Biochemist: This site mixes greasy side chains with polar loops and strand backbone, so a partner must cover the former without stranding hydrogen-bonding groups. How does a 63-residue minibinder manage that on the right-handed beta helix region from Bradyrhizobium erythrophlei?

The target: MLINSIFSSGAVTNSIVVQSGGGLRIVNNKINHNQQGNGIAILPNVVTTQAISPFFIQNNSIEGCVIGILFQRPAGVTEQVGNVLITGNEIIGNNIAINMQNSGTNPTVPWILGGVINGNFIYAGSGGFGMNIGGATGFNIVGNQLNGPGSTGLFVDGTSTSLIGQFGNNKGASVT

The starting binder: LTTFRDADLVVIVRPLPTREEAEASAEATIAEYAAEGFVLVEKEFHEEDGRVRAYLGFLPASR

Structural biologist: Every structure and outcome here is computed, and none is measured.

Biochemist: Take I12Q with E48R. The binder's Ile12, in strand 1, pairs its backbone with target Val17 and Gln19 and rests against Leu2, Val18 and Leu24. Its Glu48 grazes target Met1. Is predicted binding tighter, looser or the same?

Structural biologist: Far looser, with no reliable pose. Burying a polar amide in that greasy patch could be responsible, but the mutations aren't separated. The start remains the incumbent.

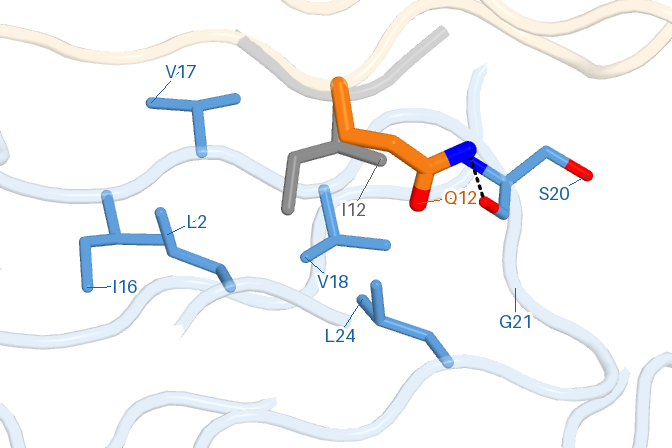
I12Q near target Leu2, Val18 and Leu24, with the old side chain gray, the new orange and target residues blue. Throughout, dashed lines are the polar contacts of just the one model drawn; only those that persist from model to model count as bonds in the text.

Biochemist: The binder's loop residue Thr2 makes backbone hydrogen bonds with target Met1 and Ile3, while its helical Glu32 has no steady contact. Would you expect T2P with E32R to help engagement?

Structural biologist: No, it seems unaffected, so neither is kept. Proline, lacking an amide hydrogen, loses the Met1 bond but leans on that residue, perhaps compensating. Arg32 only brushes target Gln19 and Asn45.

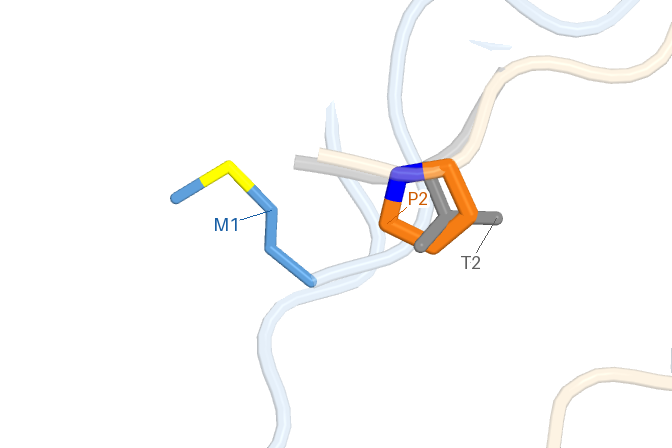
T2P beside target Met1.

Biochemist: The binder's Leu1 lies against target Met1 and Ile3. Its Val10 touches target Phe7 and pairs with Ser15 and Val17. Does L1I with V10F weaken or strengthen the modelled association?

Structural biologist: Weakens it. Phe10 additionally reaches target Leu2 and Ile16, but binder Phe4 and Phe38 lose contacts. Crowding is plausible, though Ile1 may contribute.

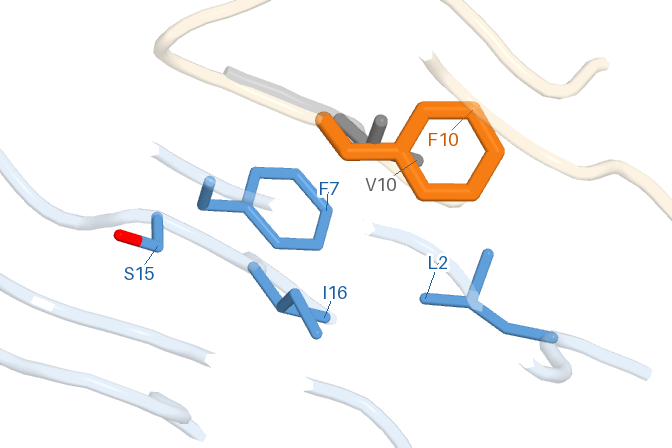
V10F among target Leu2, Phe7, Ser15 and Ile16.

Biochemist: In binder strand 3, Arg53 hydrogen-bonds to the backbone of target Ser20 and Gly22 and touches Leu24. Your predicted verdict on R53L?

Structural biologist: Much looser. Leucine retains only the Leu24 contact, and binder Ile12 parts from target Leu2. Leucine may fit too poorly to repay the lost bonds.

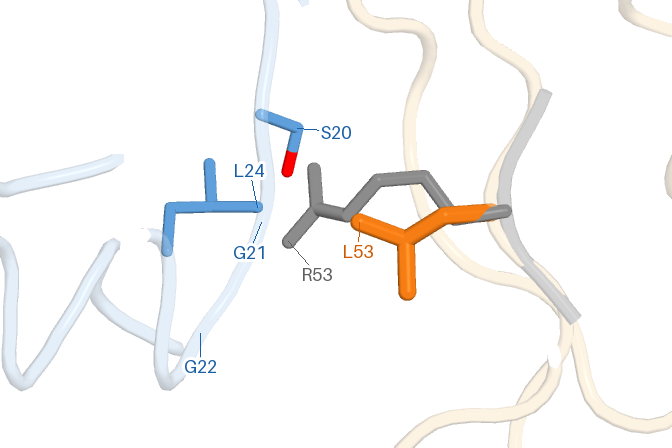
R53L near target Ser20, Gly22 and Leu24.

Biochemist: The binder's loop residue Phe4 contacts target Leu2 and bonds through its backbone to Ser5. Should F4H help?

Structural biologist: No, predicted engagement is about level. His4 meets target Ile6 instead, and the binder's tail rearranges, apparently trading comparable contacts. The incumbent stands.

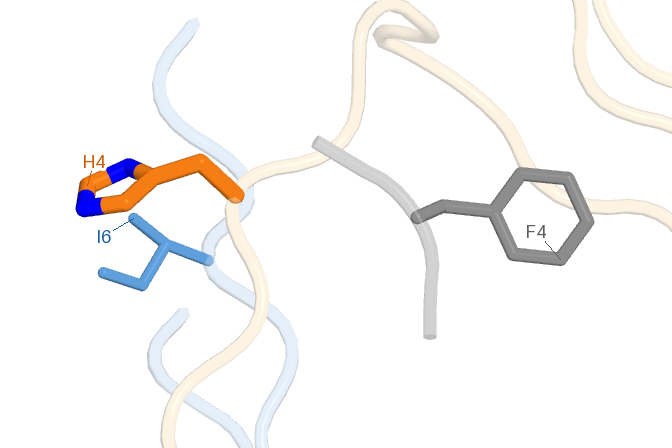
F4H beside target Ile6, with the old binder superimposed on the new pose.

Biochemist: Back to binder Thr2, backbone-bonded to target Met1 and Ile3. What does T2A do to the computed association?

Structural biologist: Strengthens it, making this the incumbent. Both bonds persist, although binder Arg14 leaves target Val46. Perhaps a small side chain lets the backbones pair more comfortably.

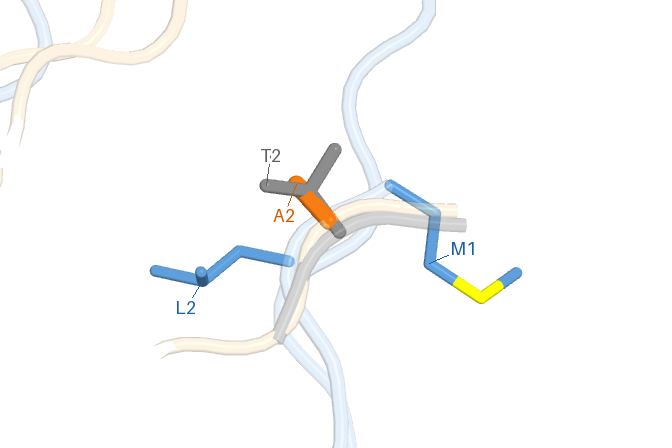
T2A beside target Met1 and Leu2.

Biochemist: Now L1S with I30V. Binder Leu1 covers target Met1 and Ile3; Ile30, in the binder's helix, makes no lasting contact. Tighter, looser or the same?

Structural biologist: Tighter, the prediction says, and both are carried forward. Ser1 hardly meets those residues, Val30 stays clear, and binder Arg5 gains target Ile6. The tail may settle better, but this design can't apportion credit.

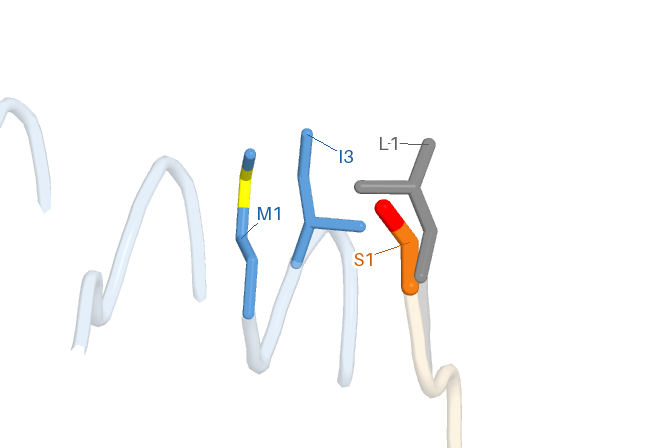
L1S near target Met1 and Ile3.

Biochemist: Binder Phe4 now touches target Leu2 and backbone-bonds to Ser5 and Ile6. Binder Arg5 bonds to target Asn4 and touches Ile6. Would you expect F4K with R5P to help?

Structural biologist: No, it should hinder engagement severely. Lys4 lies against target Ser5 and Ile6, Pro5 skims Ser5, and binder Ala2 and Thr3 lose their bonds to target Ile3. Either mutation could disrupt the tail's pairing.

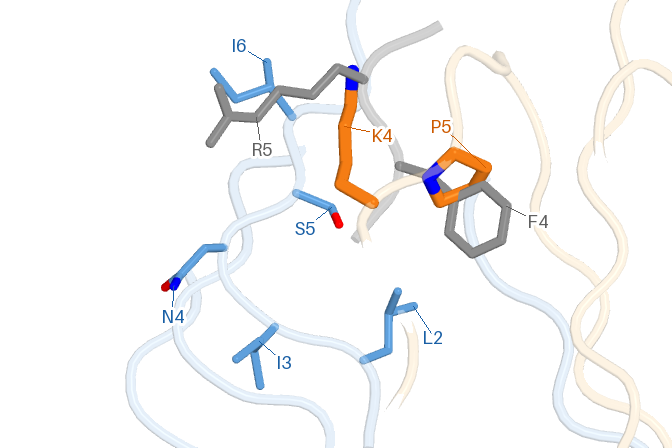
F4K and R5P along target Leu2 to Ile6.

Biochemist: Binder Arg53 still bonds to target Ser20 and Gly22, and touches Gly21 and Leu24. Does R53I weaken or strengthen the predicted association?

Structural biologist: Strengthens it, giving a new incumbent. Ile53 keeps just Leu24, while binder Arg14 gains a bond to target Gln19's backbone and binder Asp49 a salt bridge with target Arg25. Beta-branched isoleucine may suit the strand better than leucine, though leucine was tried in an earlier background.

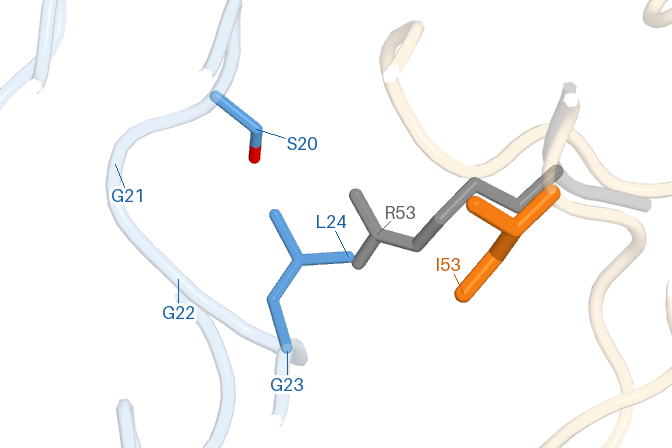
R53I near target Ser20, Gly22 and Leu24.

Biochemist: Binder Leu9 rests on target Val17. The binder's loop residue Arg14 bonds to target Gln19 and Asn45, touches Ser20 and Val46, and salt-bridges Glu79. Your verdict on L9I with R14E?

Structural biologist: Looser in the prediction. Ile9 shifts to target Val12, and Glu14 keeps only Ser20 and Val46. Repulsion from Glu79 is plausible, but isn't isolated.

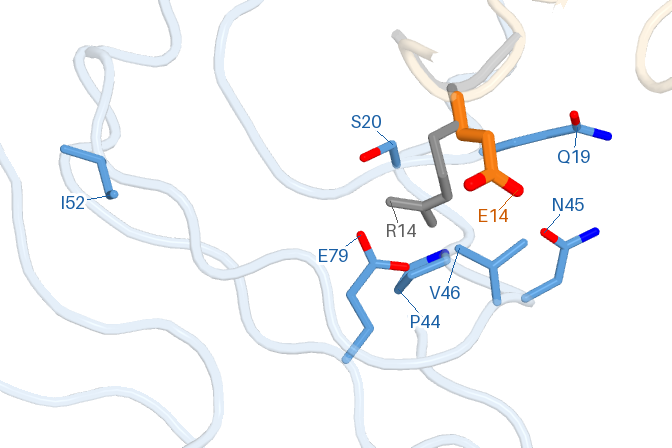
R14E near target Gln19, Asn45 and Glu79.

Biochemist: And L9D, replacing that strand leucine over target Val17: should it help?

Structural biologist: No, it should hinder engagement greatly. Asp9 hydrogen-bonds to target Thr13 but abandons Val17, and binder Phe38 leaves target Val12. A polar bond probably can't replace that hydrophobic cover.

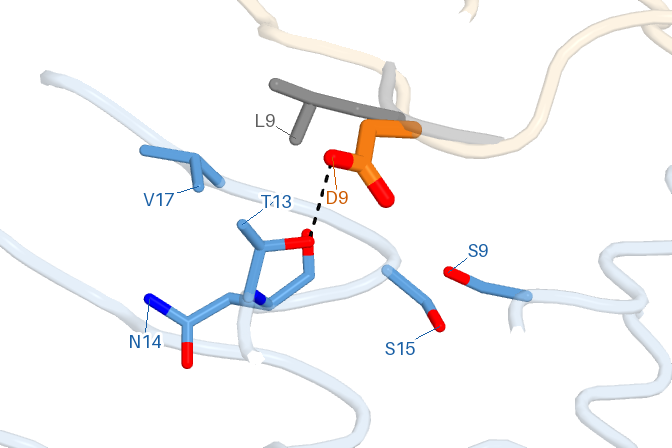
L9D near target Thr13 and Val17.

Biochemist: Binder Ala2 pairs with target Met1 and Ile3. Does A2M weaken or strengthen the computed association?

Structural biologist: Weakens it sharply. The pairing survives, but binder Val10 loses target Leu2, and Asp49 its salt bridge. The longer side chain may nudge the binder out of place.

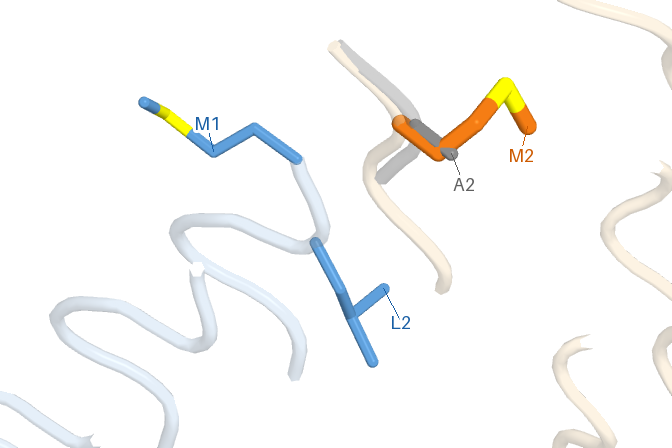
A2M beside target Met1 and Leu2.

Biochemist: Binder Ser1 scarcely contacts target Met1 and Ile3. With S1L, is predicted binding tighter, looser or the same?

Structural biologist: Looser, even though leucine regains contact with both, so contacts don't explain it. This reversal suggests serine contributed to the earlier gain alongside I30V.

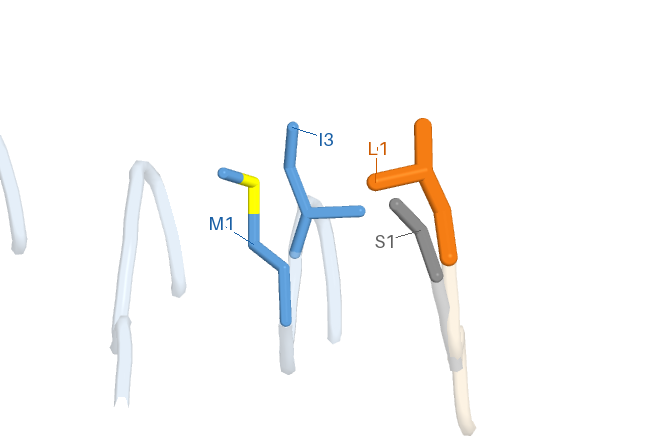
S1L near target Met1 and Ile3.

Biochemist: Pro15, in the loop after binder strand 1, sits against target Leu24. Would you expect P15V to help?

Structural biologist: No, it should hinder engagement badly; no trustworthy pose emerges. Proline's ring may hold this loop in shape.

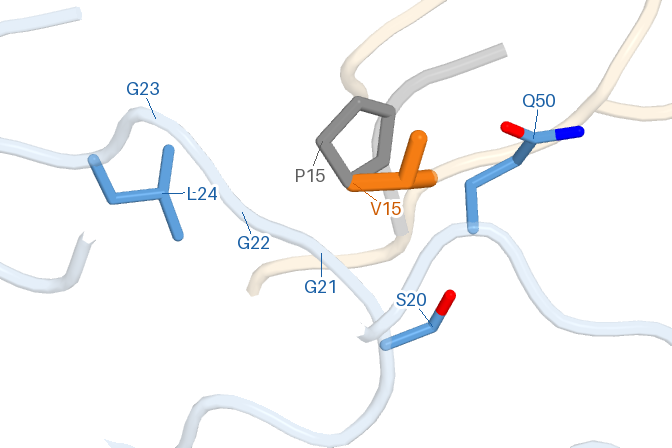
P15V near target Gly23 and Leu24.

Biochemist: Tyr55, in binder strand 3, bonds to target Met1's backbone and contacts Met1 and Leu2. What does Y55H do to the modelled association?

Structural biologist: Weakens it greatly. Histidine loses the bond and only skims both residues, probably lacking tyrosine's reach.

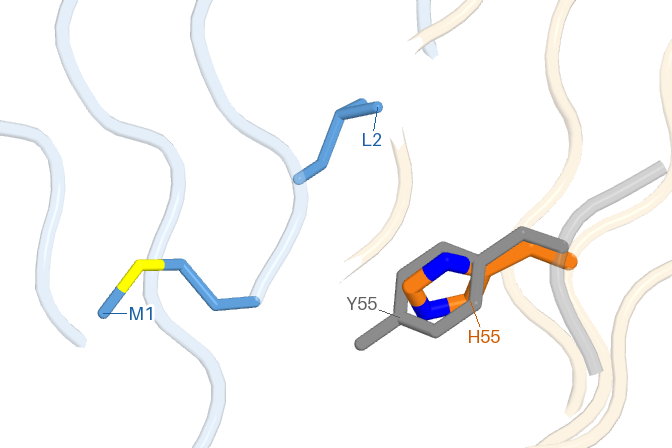
Y55H beside target Met1 and Leu2.

Biochemist: Your verdict on R14Y, given binder Arg14's bonds to target Gln19, Asn45 and Glu79?

Structural biologist: Predicted looser. Tyrosine spreads over target Ser20, Val46, Thr49 and Ile52 but forms none of those bonds, suggesting they matter more than surface covered.

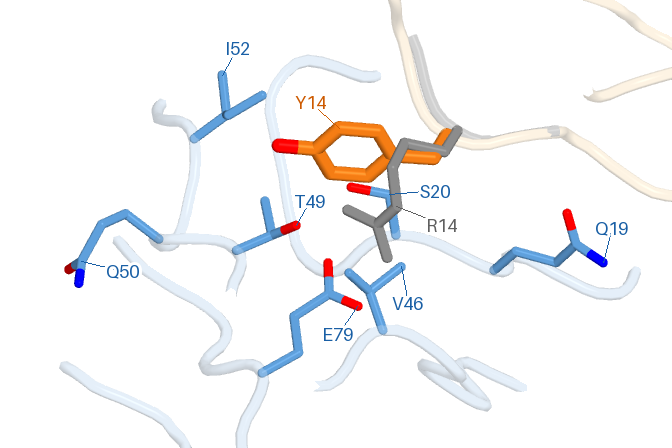
R14Y among target Val46, Thr49, Ile52 and Glu79.

Biochemist: Binder Phe4 holds target Leu2, Ser5 and Ile6, while binder Asp8 grazes target Phe7, Val12, Asn14 and Ser15. Should F4E with D8H help?

Structural biologist: No, it should hinder engagement markedly. Glu4 just brushes target Ile6, His8 meets Ala11, and binder Ala2 loses its backbone pairing. Charge at position 4 may unsettle the tail, but His8 could share responsibility.

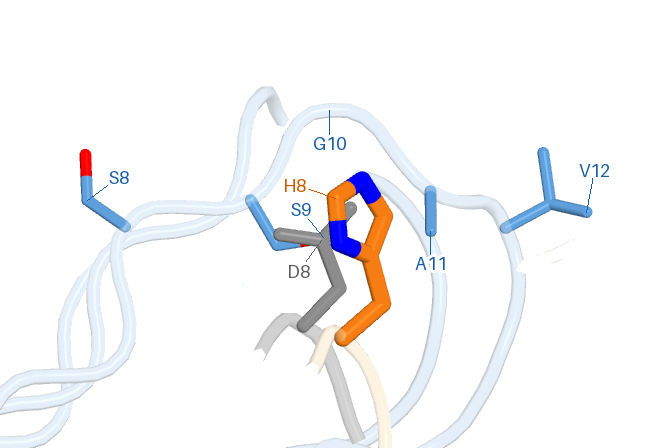
D8H near target Ser9, Ala11 and Val12.

Biochemist: Which design comes out best?

Structural biologist: The one carrying L1S, T2A, I30V and R53I, with a confidently modelled interface and far better predicted binding than the start.

Its sequence: SATFRDADLVVIVRPLPTREEAEASAEATVAEYAAEGFVLVEKEFHEEDGRVIAYLGFLPASR

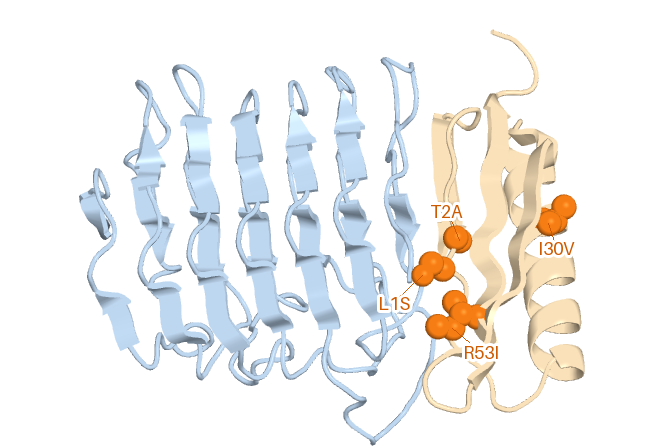
The final complex, target pale blue and binder pale orange, with mutated side chains as orange spheres.

Biochemist: So what does this target want?

Structural biologist: The predictions favor backbone pairing with hydrophobic cover. Binder Val10 and Ile12 pair along target Ser15 to Gln19, with Leu9 and Val11 over target Val17, and Ile12, Pro15 and Ile53 on target Leu24. The binder's tail pairs along target Met1 to Ile6, preferring small residues at positions 1 and 2 and tolerating phenylalanine or histidine at 4. Binder Arg14 supplies positive charge for target Glu79, and Tyr55 a long aromatic hydrogen-bond donor for target Met1.

They disfavor leucine at binder position 1 or 53, methionine at 2, aspartate at 9, tyrosine at 14, valine at 15 and histidine at 55. Charge at 4, bulk at 10, polarity at 12 and an acid at 14 also look risky, though each was tried only alongside another mutation.